A two-helix grip on an isochorismatase-like domain

How do you hold a surface that is greasy in one spot and charged in the next? The target is an isochorismatase-like domain protein from Thermoplasma, and the site offers aromatic rings and aliphatic side chains with arginines, a lysine and glutamates set among them. An oily binder leaves those charges unanswered, while a highly charged one wastes the rings and risks setting like against like. The binder is a 71-residue minibinder that meets this patch mainly with its first and third helices.

No one has measured binding here: the structures and the effects of every swap alike are what a structure prediction model puts out.

Target sequence: MAIWKRMHQPEYRINDLDFVPSESAIIVMNPDEEAFKHSFSKFEFITSMQVLKKAASKYSIPLIGIRREYRNSRTTEYIMRKQQQKMISLMSPSSFDEEYLRQFRILDLQSSYTVYSEDIFTSDEVARKLDAMNVKSILISGFYTESDVYVSAVEALIHDYFPFVVSDATSTISERVYFEALDLLAQHVEVIDSRDLIRVWGID
Starting binder: MKKTKAELMVEAGILMKYLEEEPSEEEVRRLVRENEEVFRELARNIDPSELTSEEREVYEELMEVYRKFRG

Structure prediction before any mutation:
Amino acid sequence: MAIWKRMHQPEYRINDLDFVPSESAIIVMNPDEEAFKHSFSKFEFITSMQVLKKAASKYSIPLIGIRREYRNSRTTEYIMRKQQQKMISLMSPSSFDEEYLRQFRILDLQSSYTVYSEDIFTSDEVARKLDAMNVKSILISGFYTESDVYVSAVEALIHDYFPFVVSDATSTISERVYFEALDLLAQHVEVIDSRDLIRVWGID
Amino acid sequence: MKKTKAELMVEAGILMKYLEEEPSEEEVRRLVRENEEVFRELARNIDPSELTSEEREVYEELMEVYRKFRG
């Protein structure tokens, strides 16, 4: 509200790039309870997602949930085996917070599209939807930071979109892997957080 | 319906994000005034010993801000 108006003056820029709400779409990768339950940063994910939802509401920004599934192909068993090995090596017994699971459900993040790859642009349907929206920037959030988020953010750049990974609105199983992924991701794309939306877009 | 602990802490986390953008003292006073019910509910209804380390840091910072800038 009034407290932040001076911070979102008409410049709409971050790191010398245009960061304009009306030219943006928000993607939430794999917004499902299983991914959330295994994430290390439940509180931060929920609060950051609320900021993204406020931004979407304020500026009528499309908020698009995308879920990855496996499909029969010659590499499917290999991909599933690698994923299972990763889960076994990273997953540890963790205490489960039913109150934060309820808060995740209240976010009501729906998957509108199914893809069969960590790279959402392999889906002609998703690629055409984004193109039809005439957006220049894609804010990427969701699960997991080092996999679907990472791959799709880099591919967005290759497909001539400006990708912004909203780091505190991504998560994964291991905090260490989370920071390693963001560190590498920053070599390719803009890594921001929800506070940048508050500052630049005046989210109240 | 009465807010749960988790609902209050989510509102607290969002308020903390605003404070991390380093508003002026006048802006902080306005933030406290406009959200006074949330601050009061946090002070009254949250037991900081039941919070995670991250949640407790947010809670304690907000309570300090409330103490300094309320009224």

In the starting pose, helix 1 of the binder runs past the target's F43, T47, R195 and I198, while helix 3 covers F43 and reaches Y100. This is our first baseline. A variant replaces it only if it comes out ahead; otherwise the next variant starts from the same baseline.

What happens with K17R/E54L, one swap on each helix? Computed binding goes down by a large margin, and the baseline stays. The binder's K17 pairs with the target's E44 and D168 and lies along T47, R195 and I198; its E54 rests on F43, close to the like charge of E44. In the variant, neither new side chain has a position we can trust, so the contacts don't explain the drop, and the two swaps can't be separated.

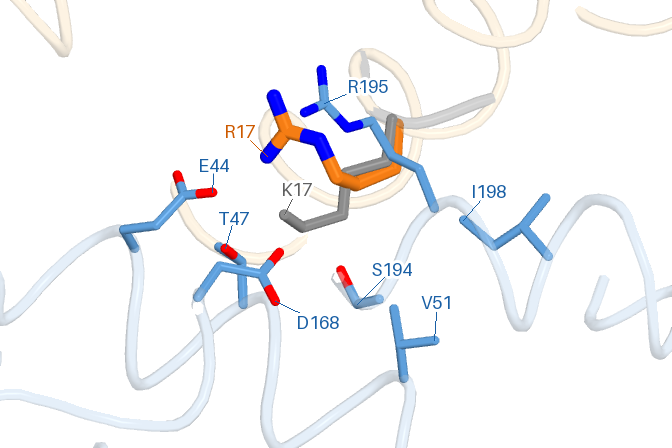
K17R, with the variant laid onto the earlier pose, near the target's E44, D168, R195 and I198; the old side chain is gray, the new one orange and the target's residues blue. Throughout, dashed lines are the polar contacts of just the one model drawn; the text follows the consensus of the predictions, so the two can differ.

Now try E20Y/E54K: what do a ring on helix 1 and a reversed charge on helix 3 do? The pair comes out behind in the prediction, so we keep the baseline. K54 does form a salt bridge with the target's E44, where E54 had been a like charge. But Y20 holds no steady contact, whereas E20 paired with R195. The loss of that charge pair may matter, though the whole pose also differs.

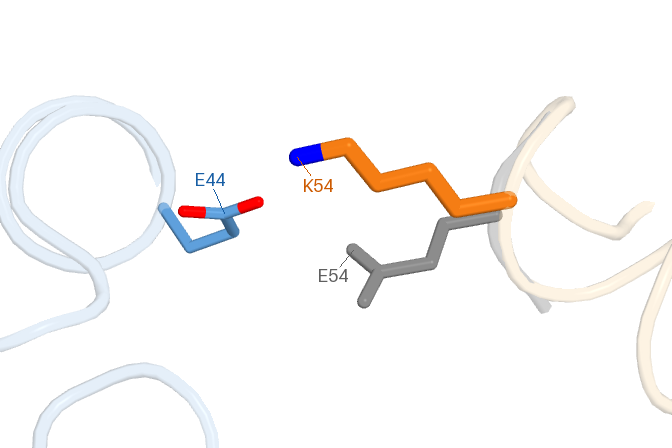
E54K beside the target's E44, with the old binder laid onto the new pose.

Suppose we make K17L alone, trading a charge for an aliphatic chain. Computed binding goes up, and K17L is carried forward as the new baseline. The lysine's salt bridges to the target's E44 and D168 disappear, along with its hydrogen bonds to S48 and S194. L17 instead packs against W4, R195 and I198. Leucine probably suits the greasy W4 and I198 better than lysine, which also put a positive charge near R195. Elsewhere, the binder's E20 now pairs with the target's K5 as well.

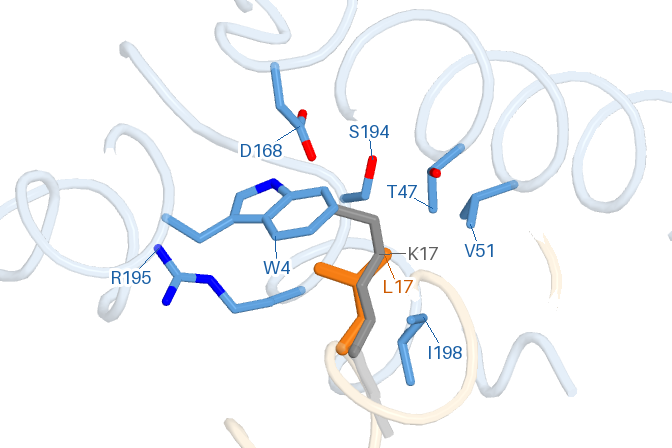
K17L among the target's W4, R195 and I198.

What of V58T/E61A, both on helix 3? This variant is predicted to be harmful, and the baseline holds. T58 still touches the target's F43, as V58 did, but with a more polar side chain. A61 has no steady contact, where E61 made a salt bridge with K5. Losing that charge pair is a likely cost, but the pose shifts too, and neither swap can be blamed alone.

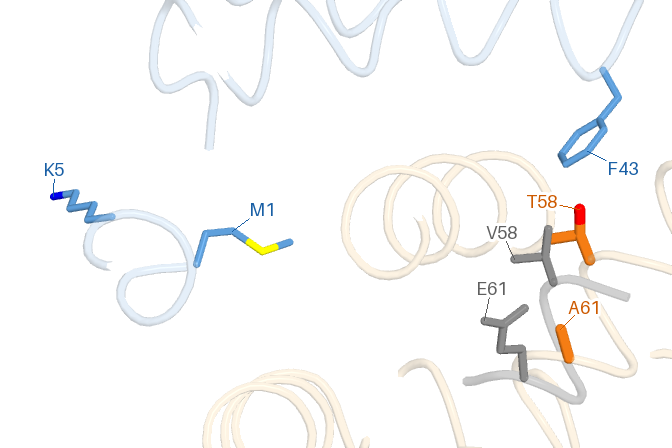
V58T and E61A near the target's M1, K5 and F43.

If leucine sits at 17, how does a larger ring do there? Take L17W/E21I. It comes out behind in the prediction and is set aside. W17 touches the target's E44, T47, R195 and I198 and hydrogen-bonds to D168 and S194, but loses W4. I21 still lies against R195 and R199 and adds I198, yet it can't keep E21's salt bridge with R199. That lost charge pair may contribute; the new contacts evidently don't make up the difference.

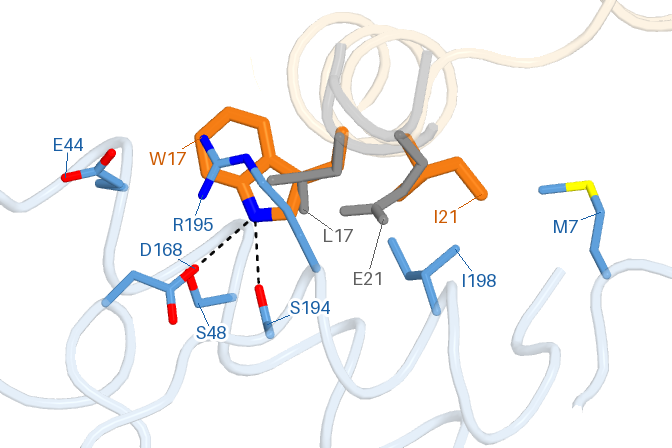
L17W and E21I near the target's E44, D168, S194, R195 and R199.

And V58A, which only trims a side chain? Computed binding goes down, so V58 remains. Both valine and alanine touch the target's F43, but alanine offers that ring less greasy surface, which is a plausible reason for the drop. Further off, E20 of the binder loses its salt bridge with the target's K5.

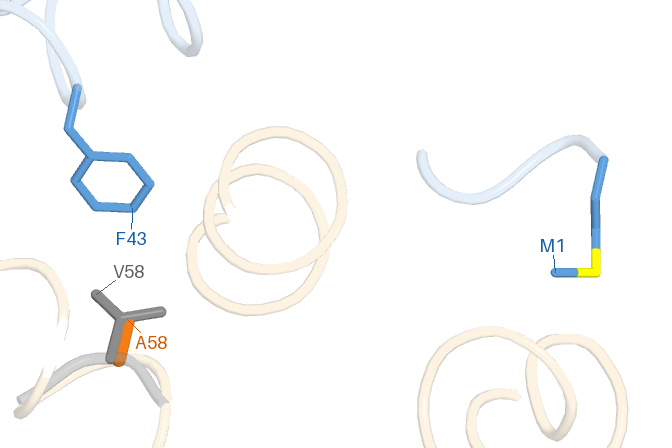
V58A facing the target's F43, with M1 nearby.

Next comes E7L/E21K, two swaps on helix 1. The variant is predicted to be strongly harmful, and we return to the baseline. Position 7 only brushes the target's Q103 before and after. At 21, the glutamate that paired with R199 becomes a lysine beside both R195 and R199, although it finds a salt bridge with D196. Like charges crowding together probably hurt, but E7L came along, so the blame isn't proven.

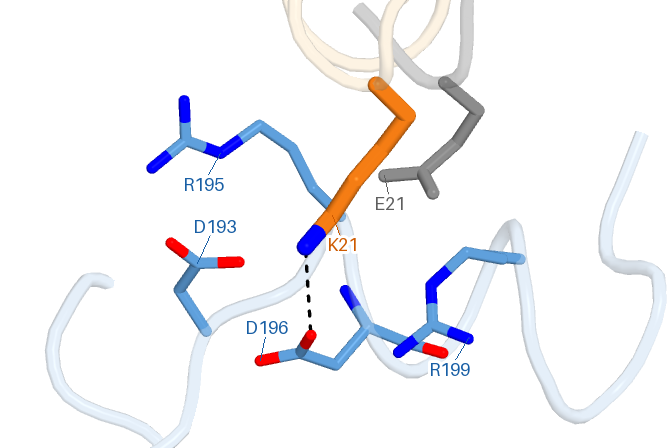
E21K near the target's D193, R195, D196 and R199.

How about A6Y/E57L, a large ring on helix 1 and a leucine on helix 3? Computed binding falls far below the baseline, which stays. The backbone of the binder's A6 hydrogen-bonds to the target's E99, and its small side chain lies against E99 and Y100; E57 rests on M1. Tyrosine may be too bulky for the tight spot at 6, but neither new side chain is placed reliably, so this is only a guess.

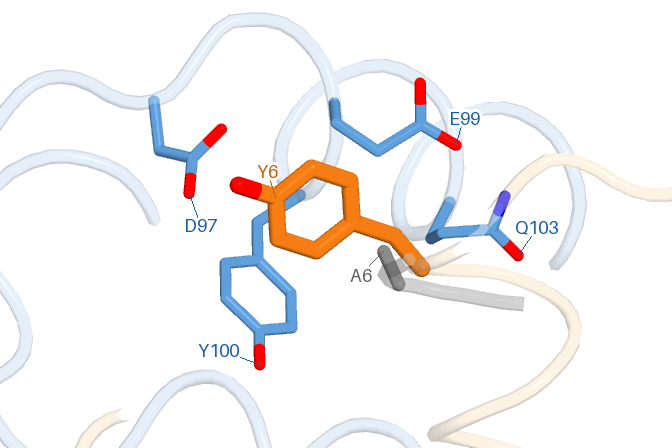
A6Y near the target's D97, E99, Y100 and Q103.

What does G13T do, adding a small branched side chain to helix 1? It comes out far behind in the prediction, and G13 stays. The glycine makes only slight contact with the target's W4, F43 and T47. With no side chain of its own, it lets the helix lie close, and threonine's extra bulk probably crowds that space. The model gives T13 no dependable position.

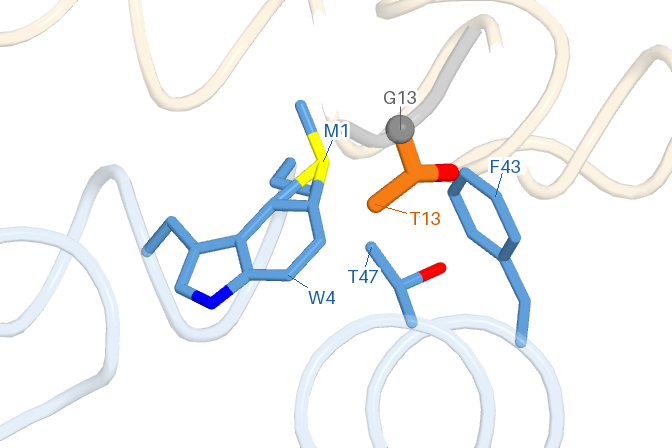
G13T, with the variant laid onto the earlier pose, near the target's W4, F43 and T47.

Consider E55Q/E57I on helix 3. Computed binding drops steeply, and neither swap is kept. E55 packs against the target's F43 and Y100 and hydrogen-bonds to Y100, while E57 lies on M1. Both swaps remove a negative charge, which may matter, but the new side chains can't be placed with confidence, and the pair can't be split.

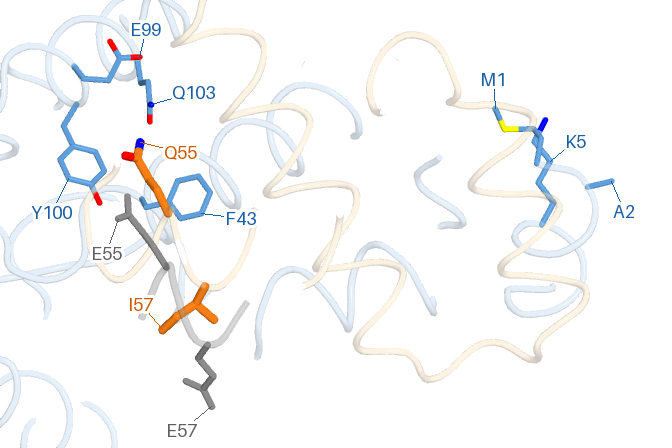
E55Q and E57I near the target's M1, K5, F43 and Y100.

What if both helices turn greasier, with A6F/E55I? The variant is predicted to be very harmful, and the baseline is unchanged. Isoleucine cannot make E55's side-chain hydrogen bond to the target's Y100, and phenylalanine is much larger than the alanine beside E99 and Y100. Either could be at fault; the uncertain modelled positions don't say which.

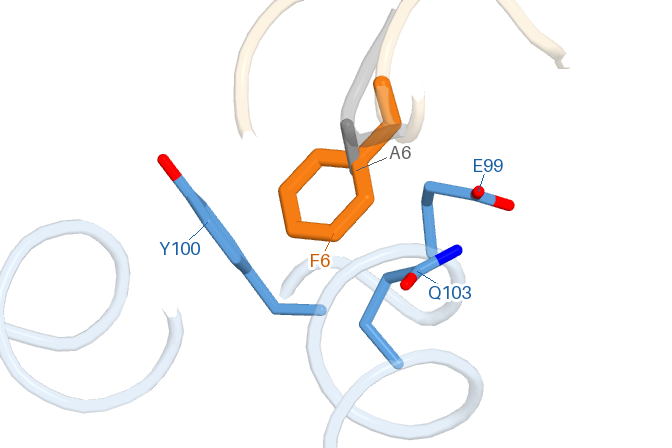
A6F near the target's E99, Y100 and Q103.

Try valine twice: E7V/E54V. It comes out far behind in the prediction, so both glutamates stay. E7 scarcely meets the target's Q103. In this baseline E54 rests on A2, with the like charge of E175 close by. Removing a charge from that neighborhood doesn't rescue the variant, and without a reliable placement for either valine, the contacts offer no explanation.

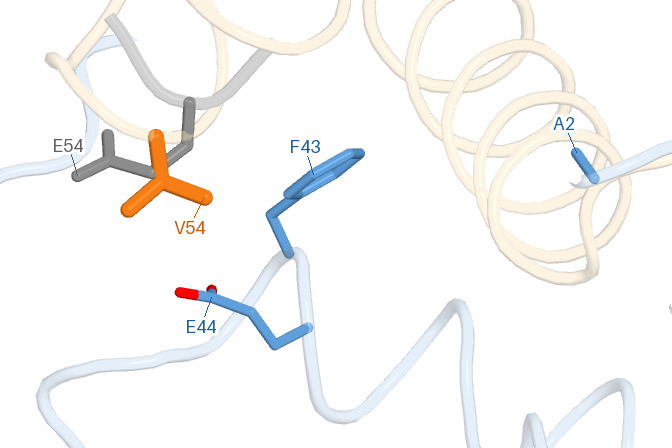
E54V near the target's A2, F43 and E44.

Then E54M/E57A: what does this milder pair do? It is predicted to be harmless, about level with the baseline, which is therefore retained. M54 only grazes the target's E44, and A57 gives up E57's contact with M1. The pose is different, so the old and new contacts can't be matched one for one, and the even result has no clear explanation.

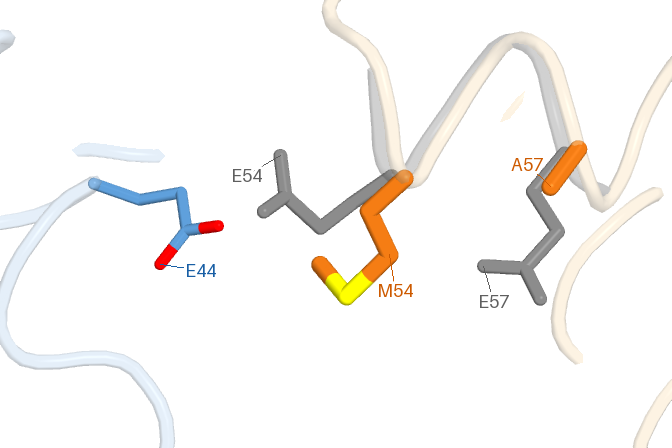
E54M beside the target's E44, with the old binder laid onto the new pose.

Now E21Q/E54S, which replaces two charges with neutral polar groups. Computed binding goes up, and both swaps are carried into the new baseline. Q21 gives up the salt bridge with the target's R199, but its side chain hydrogen-bonds to the backbone of R195 and packs on I198. S54 keeps touching A2 and hydrogen-bonds to E44, without E54's like charge near E175. Small, neutral and polar seems to suit position 54, though the two swaps share the credit.

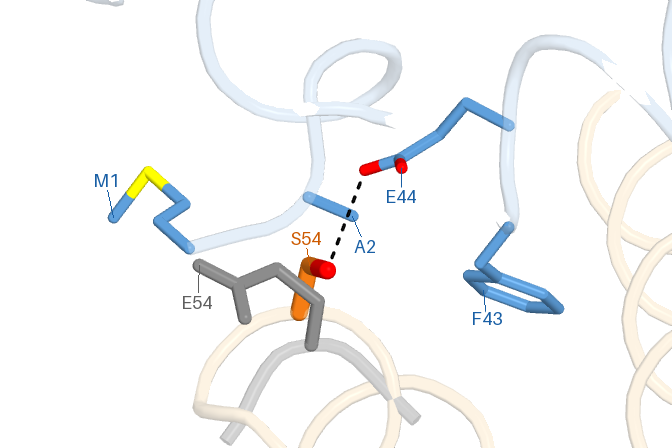
E54S near the target's M1, A2, F43 and E44.

With serines at 53 and 54, what does S53V/S54L do? The variant is predicted to be strongly harmful, and the serines stay. V53 cannot repeat S53's side-chain hydrogen bond to the backbone of the target's M1. L54 packs on F43 and E44 but loses S54's hydrogen bond to E44. Lost polar contacts are the likely cost, from one swap or both.

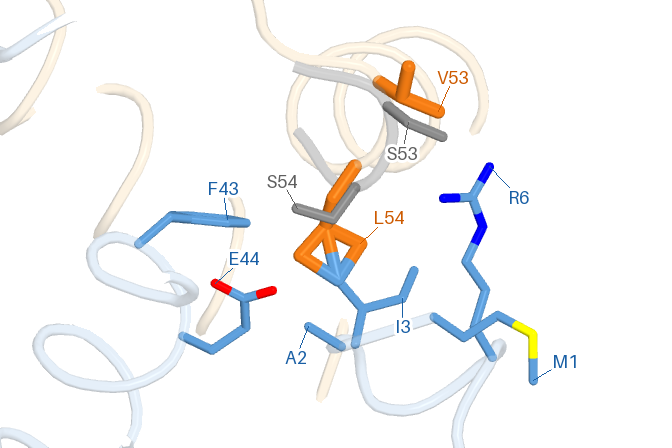
S53V and S54L near the target's M1, A2, F43 and E44.

Finally, E57L by itself. It comes out far behind in the prediction, and E57 remains. In the current baseline, E57 packs on the target's M1 and K5, and its side chain hydrogen-bonds to the backbone of A2. L57 keeps no steady contact, and the pose shifts. Leucine has neither the charge to suit K5 nor the polar group to bond with A2, which probably explains the drop.

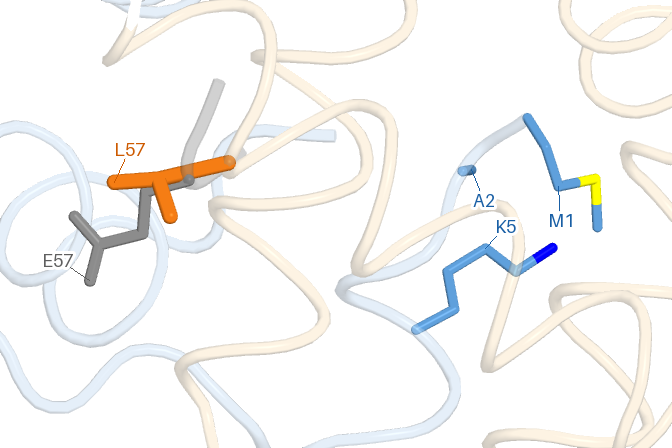
E57L near the target's M1, A2 and K5.

The overall best is therefore the starting design with K17L, E21Q and E54S, and its computed binding is far above the start.

Final binder: MKKTKAELMVEAGILMLYLEQEPSEEEVRRLVRENEEVFRELARNIDPSELTSSEREVYEELMEVYRKFRG

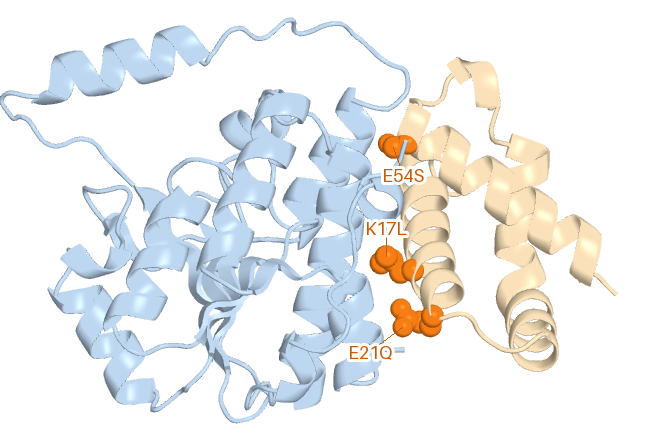
The whole final complex, with the target in pale blue, the binder in pale orange and the side chains that differ from the start as orange spheres.

So what does this target want from a binder? The predictions favor a greasy side chain of moderate size at 17, where leucine meets W4 and I198; lysine ranks lower, and tryptophan came out behind in company with E21I. They favor valine at 58 against F43, since alanine alone is worse. Around the target's positive charges, they favor keeping E20 near K5 and R195, and E61 near K5, though the swaps there were only tried in pairs. At 21, a side chain that can hydrogen-bond near R195 looks useful, and a lysine there looks risky.

On helix 3, the predictions favor serine at 54, near E44, over the bulkier or charged choices, though every swap there had a partner. They also favor S53 and E55 as polar anchors to M1 and Y100, again without isolated tests. E57 should not become leucine; alanine was tolerated once, alongside E54M and in a different pose. On helix 1, keep G13 bare, and treat large rings at A6 with caution, since both came with a helix 3 swap. Above all, avoid placing positive charge against R195 and R199, or trading a polar contact for grease merely because a ring is nearby.